# Designing a nanobody against a histidine kinase

The target is a histidine kinase, or possibly a single domain of one. Its binding site combines a largely hydrophobic helix face, an exposed strand edge and the loops around them.

Target sequence: MLRAFRGKRLIVVERRPSLTAACHAQLTAAGATVAGPVSSVEQVLNLLEAGDVDGAIIDVKVDVEMMLRLAMLLESMATPFVFASFIDVNSEGYAFTGDRKHLRKIADVLFGSPGPASTLH

Starting nanobody: QVQLQESGGGLVQAGGSLRLSCTTSGFTSSINGISWFRQAPGEEREFVGEIIVIGDSTRYADSVKGRFTISRDNAKNTFYLQMNSLKTEDTAVYYCARRIGGFLSTSERYFDPWGQGTQVTVSS

All structures and binding outcomes here come from computer prediction, not from laboratory measurement. Residues are numbered sequentially along each chain, without an antibody numbering scheme, and every substitution is in the binder.

At the start, the binder's CDR3 loop pairs with the strand, Ile100 and Gly102 making backbone hydrogen bonds to target Phe83 and Phe81. Binder Ile31 in CDR1, Ile54 in CDR2 and Phe103 in CDR3 lie against the helix, while binder Ser30 and Asn32 hydrogen-bond to target Glu92.

Round 1. Arginine 99 to valine and isoleucine 100 to methionine, both in CDR3, together rank far worse than the start. Arg99 only grazes target Phe83, whereas Ile100 pairs with its backbone and rests against target Tyr94 and Val109. The variant has no reliable predicted pose, so contacts cannot show which substitution is responsible. The starting design remains the current lead.

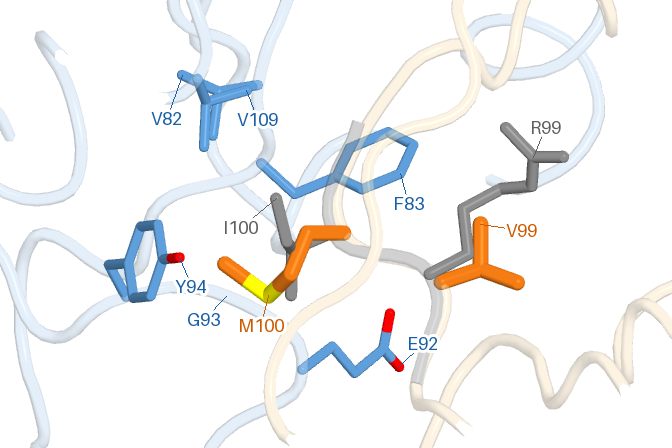
Arginine 99 to valine and isoleucine 100 to methionine, overlaid on the earlier pose near target Phe83, Tyr94 and Val109, with old side chains gray, new ones orange and target residues blue. These views use one predicted model apiece and draw its polar contacts as dashes; the text counts only contacts that most of the models share.

Round 2. Aspartate 112 to isoleucine, in CDR3, is computed to be unfavorable. Asp112 hydrogen-bonds to target Tyr94 and forms a salt bridge with target Lys105. Isoleucine can do neither and only brushes target Lys105 and Val109, so it apparently gives up polar contacts without gaining useful packing.

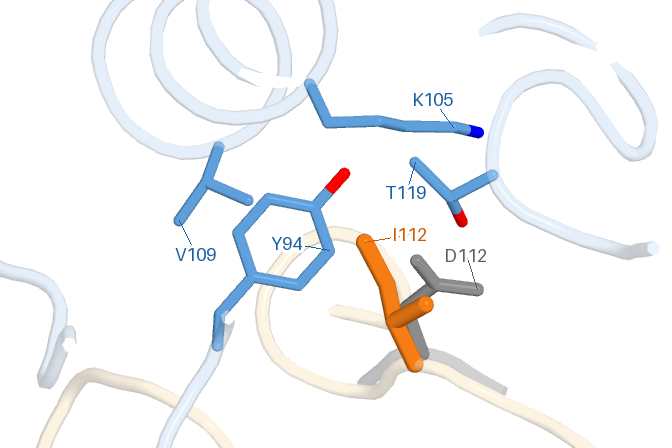
Aspartate 112 to isoleucine, beside target Tyr94, Lys105 and Val109.

Round 3. Glycine 101 to valine with phenylalanine 103 to asparagine, in CDR3, is expected to hurt greatly. Phe103 covers target Leu68, Ala71 and Glu75, and Gly101 lies lightly along the strand. The variant cannot be placed with confidence. Losing the aromatic ring, crowding the strand with valine, or both could be the cause.

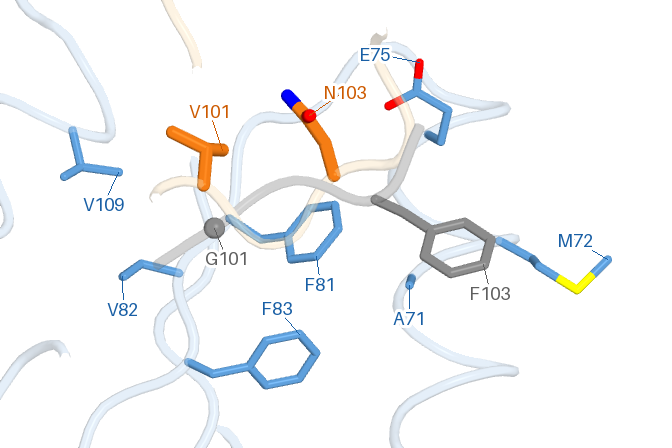
Glycine 101 to valine and phenylalanine 103 to asparagine, with target Ala71, Glu75, Phe81 and Phe83.

Round 4. Asparagine 32 to leucine in CDR1 and tyrosine 110 to tryptophan in CDR3 rank worse. Leu32 trades a hydrogen bond to target Glu92 for packing against target Met67, Leu68 and Phe83. Trp110 keeps target Val109 and adds Pro80. However, the binder shifts, separating its Ile31 from target Met67 and breaking the hydrogen bond from its Asp112 to target Tyr94. These losses may outweigh the new packing.

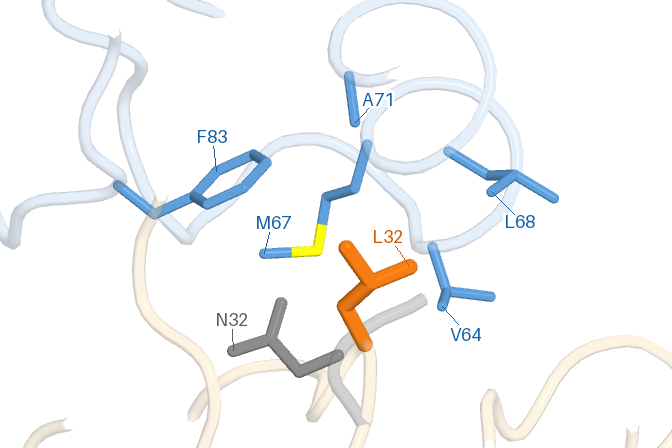
Asparagine 32 to leucine near target Met67, Leu68 and Phe83, with the old binder overlaid on the new pose.

Round 5. Isoleucine 31 to histidine plus aspartate 112 to valine is predicted to be very harmful. His31 keeps target Met67 and hydrogen-bonds to the backbone of target Val60, but lacks isoleucine's contact with target Phe83. Val112 finds no lasting partner in place of target Tyr94 and Lys105. That loss echoes round 2, and a polar ring on a hydrophobic patch may add to the cost.

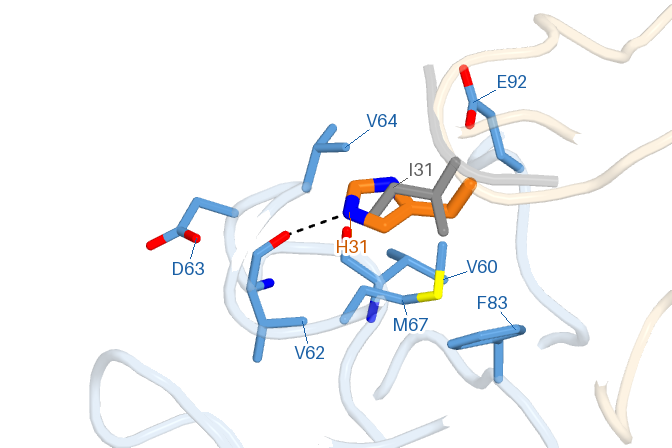
Isoleucine 31 to histidine, among target Val60, Met67 and Phe83.

Round 6. Threonine 28 to aspartate, asparagine 32 to tyrosine and glycine 102 to tyrosine rank far worse. In the current lead, Thr28 skims target Glu92, Asn32 bonds to its backbone, and Gly102 pairs with target Phe81. No dependable pose emerges for the variant. Large rings may not fit at these close approaches, and target Glu92 could repel the aspartate.

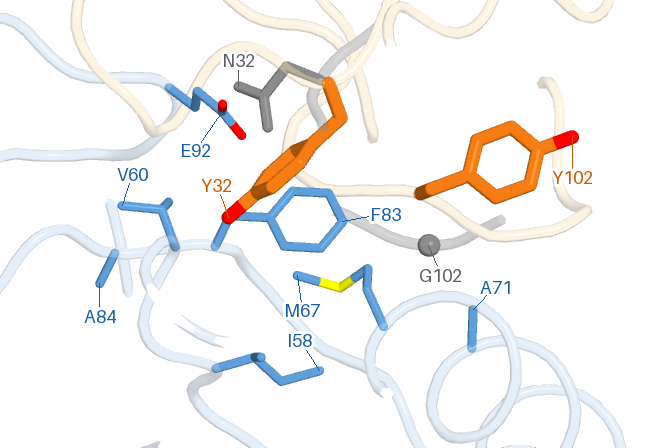
Asparagine 32 to tyrosine and glycine 102 to tyrosine, overlaid on the earlier pose near target Met67, Phe83 and Glu92.

Round 7. Serine 29 to aspartate in CDR1, with tyrosine 110 to tryptophan, is computed to be unfavorable. Where Ser29 hardly meets target Glu92, Asp29 forms a salt bridge with target Lys61. Trp110 again extends from target Val109 to Pro80, and binder Val2 reaches target Glu92. These contacts are gains and do not explain the result.

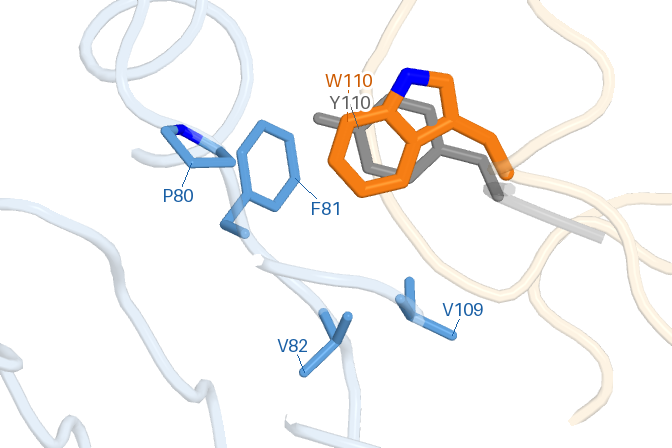
Tyrosine 110 to tryptophan, beside target Pro80 and Val109.

Round 8. Leucine 104 to glycine and tyrosine 110 to tryptophan, both in CDR3, are expected to hurt severely. Leu104 has only a glancing contact with target Glu75, and Tyr110 rests on target Val109. The variant's placement is uncertain. Since Trp110 allows a defined pose in rounds 4 and 7, the flexible glycine may be unsettling the loop, though it is not tested alone.

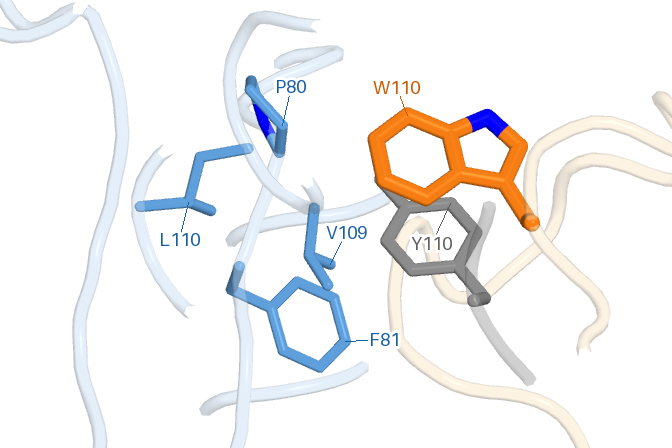
Tyrosine 110 to tryptophan, with target Pro80, Phe81, Val109 and Leu110.

Round 9. Isoleucine 54 to leucine in CDR2 and glutamate 108 to leucine in CDR3 rank better. Leu54 keeps target Val64 and Leu68 and adds Met67, while binder Val2 meets target Ser91. Position 108 goes from grazing target Leu120 to having no steady partner. Leucine's branching may suit the helix, but either substitution could be responsible. Both are carried forward in the current lead.

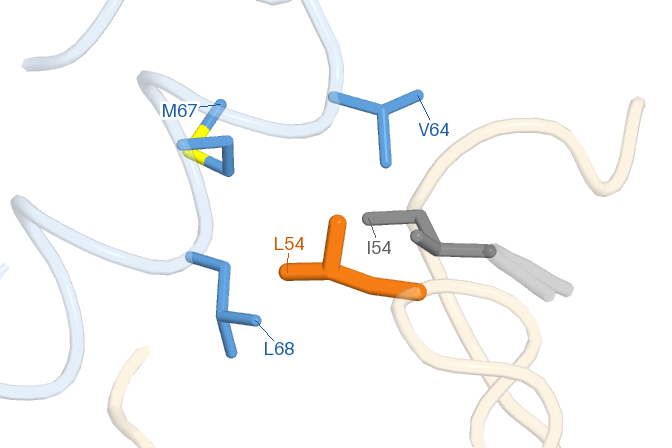
Isoleucine 54 to leucine, against target Val64, Met67 and Leu68.

Round 10. Asparagine 32 to leucine, serine 105 to arginine and aspartate 112 to isoleucine are together predicted to be helpful. Leu32 leaves target Glu92 and Phe83 for the helix's Met67 and Leu68. In CDR3, Arg105 turns a faint contact with target Glu75 into a salt bridge, and Ile112 lies on target Gly93 and Tyr94 without aspartate's hydrogen bond. The pose shifts, bringing binder Ser29 onto target Val60 and taking binder Ile31 off target Met67. Asp112 already lacks its salt bridge going into this round, so replacing it may cost less than in round 2. All three substitutions join the current lead, their separate effects unknown.

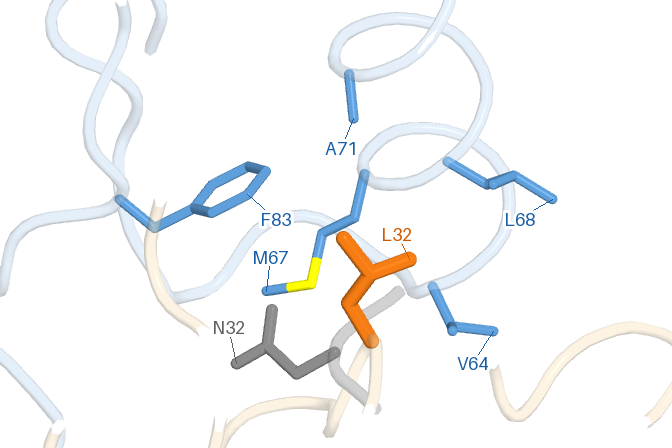
Asparagine 32 to leucine beside target Met67, Leu68 and Ala71, with the old binder overlaid on the new pose.

Round 11. Isoleucine 100 to valine, glycine 101 to arginine and arginine 105 to phenylalanine are computed to be strongly unfavorable. They shorten a side chain resting on target Phe83 and Tyr94, add bulk beside the strand, and remove the charge that pairs with target Glu75. Any of these could matter, and there is no trustworthy pose to distinguish them.

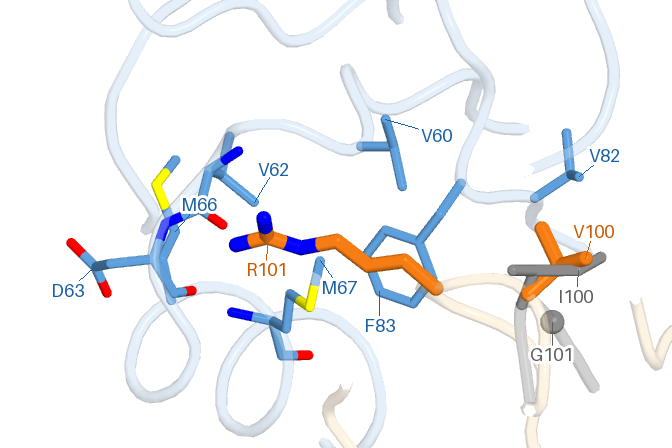
Isoleucine 100 to valine and glycine 101 to arginine, overlaid on the earlier pose near target Met67, Val82 and Phe83.

Round 12. Serine 29 to aspartate with leucine 32 to histidine ranks far worse. Asp29 stays on target Val60 but loses serine's hydrogen bonds to target Glu92, and binder Thr28 loses one to that residue too. His32 touches target Met67 and Phe83 instead of Met67 and Leu68. Repulsion between the acids and a polar ring in hydrophobic surroundings are both plausible costs.

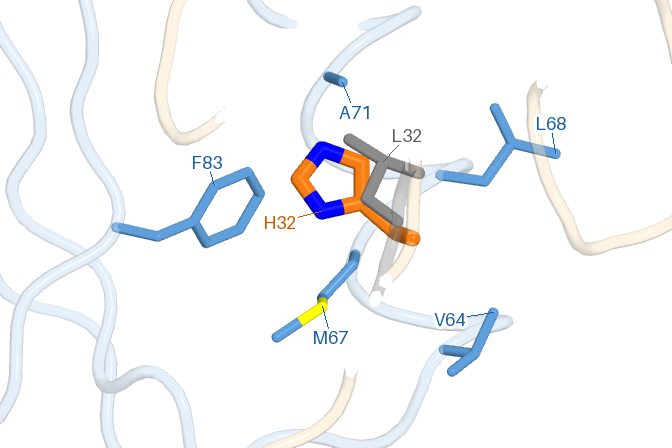
Leucine 32 to histidine, among target Met67, Leu68 and Phe83.

Round 13. Isoleucine 100 to methionine, on its own, is expected to help. Met100 preserves the backbone pairing with target Phe83 and the packing against that residue and target Tyr94, and also reaches target Val60. As the pose adjusts, binder Thr28 bonds to target Lys61 and binder Gly102 pairs with target Phe81, although binder Ser30 and Arg109 lose hydrogen bonds. The longer, flexible side chain probably fills this hydrophobic space better, and it enters the current lead. Round 1's result may therefore reflect its valine or its different background.

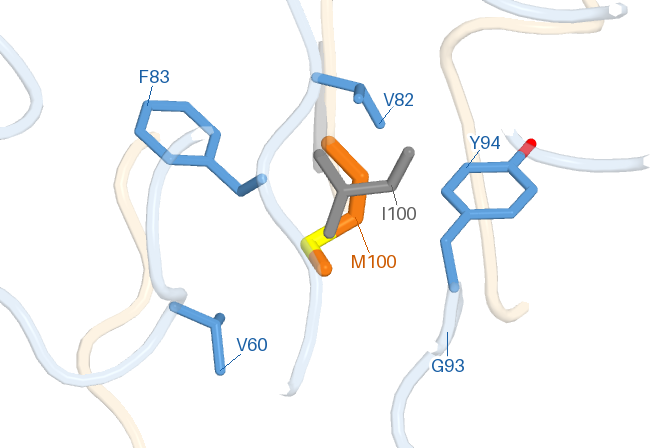
Isoleucine 100 to methionine, with target Val60, Phe83 and Tyr94.

Round 14. Isoleucine 112 to threonine is predicted to be harmful. Both side chains contact target Gly93 and Tyr94, but the pose moves. Binder Phe27 meets target Lys61, while binder Thr28 loses its bonds to that lysine and binder Ser29 leaves target Val60. A smaller, more polar residue in CDR3 may be less able to hold the orientation that CDR1 relies on.

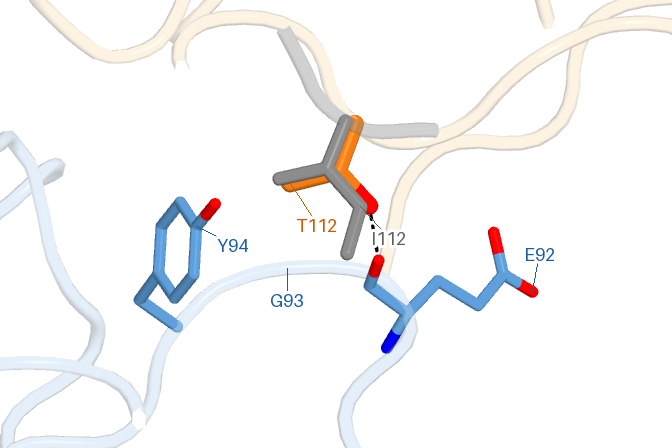
Isoleucine 112 to threonine, beside target Glu92, Gly93 and Tyr94.

Round 15. Serine 30 to isoleucine, arginine 109 to leucine and isoleucine 112 to phenylalanine rank far worse. In a shifted pose, Ile30 contacts target Asp63 and Val64 rather than Val64 and Met67, while Phe112 retains target Gly93 and Tyr94. Leu109, in CDR3, keeps its backbone bond to target Tyr94 but cannot reproduce arginine's hydrogen bonds to the backbone of target Asp108 and Val109. That loss may contribute, as may the added bulk at the other positions.

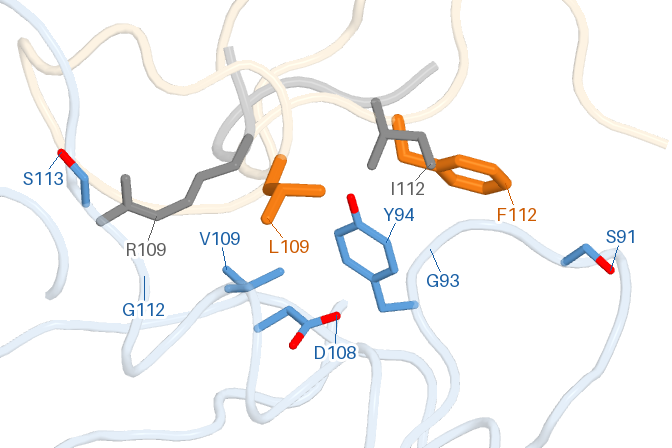
Arginine 109 to leucine and isoleucine 112 to phenylalanine, near target Gly93, Tyr94, Asp108 and Val109.

Round 16. Serine 29 to leucine, isoleucine 31 to methionine and glycine 101 to valine are computed to be highly unfavorable. Leucine lacks the hydroxyl with which Ser29 bonds to target Glu92, while Ile31 has only a light touch on target Val64 to lose. The prediction settles on no clear pose, as in rounds 3 and 11, which also replace Gly101. This suggests little room beside the strand, though other substitutions accompany it each time.

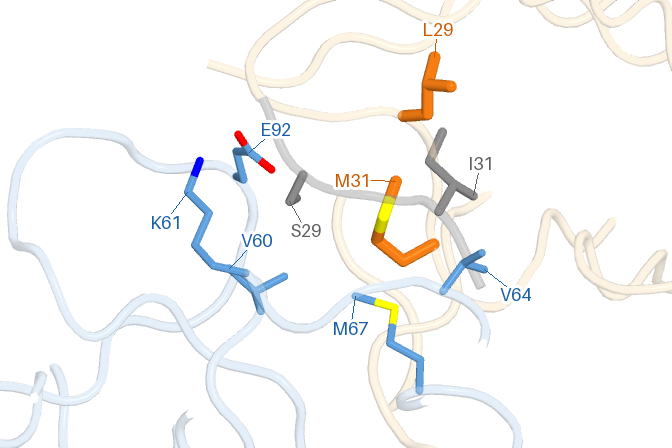
Serine 29 to leucine and isoleucine 31 to methionine, overlaid on the earlier pose near target Val60, Val64 and Glu92.

Round 17. Serine 29 to tyrosine, leucine 54 to isoleucine and arginine 109 to asparagine are expected to hurt. Tyr29 keeps target Val60 but not the bond to target Glu92, and Ile54 touches the same helix residues as leucine. Asn109 retains only the backbone bond to target Tyr94. The pose shifts, parting binder Thr28 from target Lys61 and binder Met100 from target Val60. The lost hydrogen bonds offer a likely explanation.

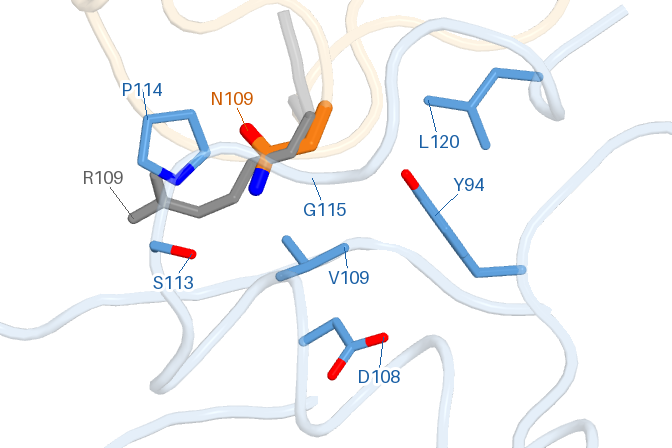
Arginine 109 to asparagine, with target Tyr94, Asp108 and Val109.

The best design overall is the one from round 13, which ranks far better than the start and has a confidently predicted interface. It carries asparagine 32 to leucine, isoleucine 54 to leucine, isoleucine 100 to methionine, serine 105 to arginine, glutamate 108 to leucine and aspartate 112 to isoleucine.

Final nanobody: QVQLQESGGGLVQAGGSLRLSCTTSGFTSSILGISWFRQAPGEEREFVGEIIVLGDSTRYADSVKGRFTISRDNAKNTFYLQMNSLKTEDTAVYYCARRMGGFLRTSLRYFIPWGQGTQVTVSS

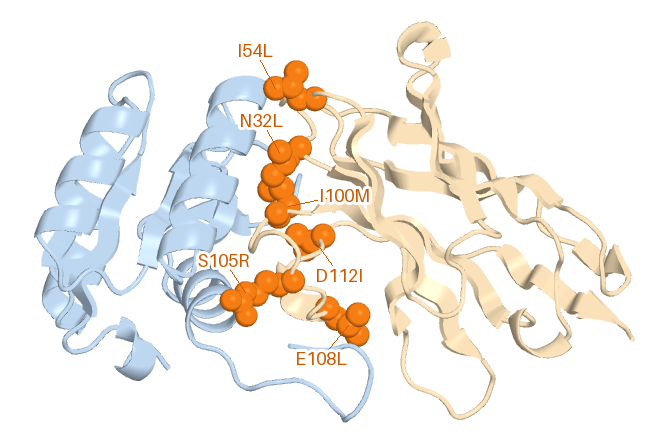
The whole final complex, with the target pale blue, the binder pale orange and side chains that differ from the start as orange spheres.

For this target, the predictions favor a hydrophobic center built around backbone pairing. Binder Met100 and Gly102 pair with target Phe83 and Phe81, while binder Leu32, Ile52, Leu54 and Phe103 cover the helix around target Leu68. In the later designs, single substitutions support methionine over isoleucine at binder position 100, and isoleucine over threonine at 112, although aspartate is preferred there in the starting design, where it reaches target Lys105.

Around that center, the predictions favor polar partners: small hydroxyl side chains at binder positions 28 and 29 for target Lys61 and Glu92, binder Arg98 and Arg105 opposite target Glu92 and Glu75, and binder Arg109 against the backbone of target Asp108 and Val109. On the less certain evidence of combined substitutions, they disfavor enlarging the binder's Gly101 or Gly102, stripping the large side chains from its Phe103, Leu104 or Arg109, and giving it histidine at 31 or 32, aspartate at 29 or tryptophan at 110.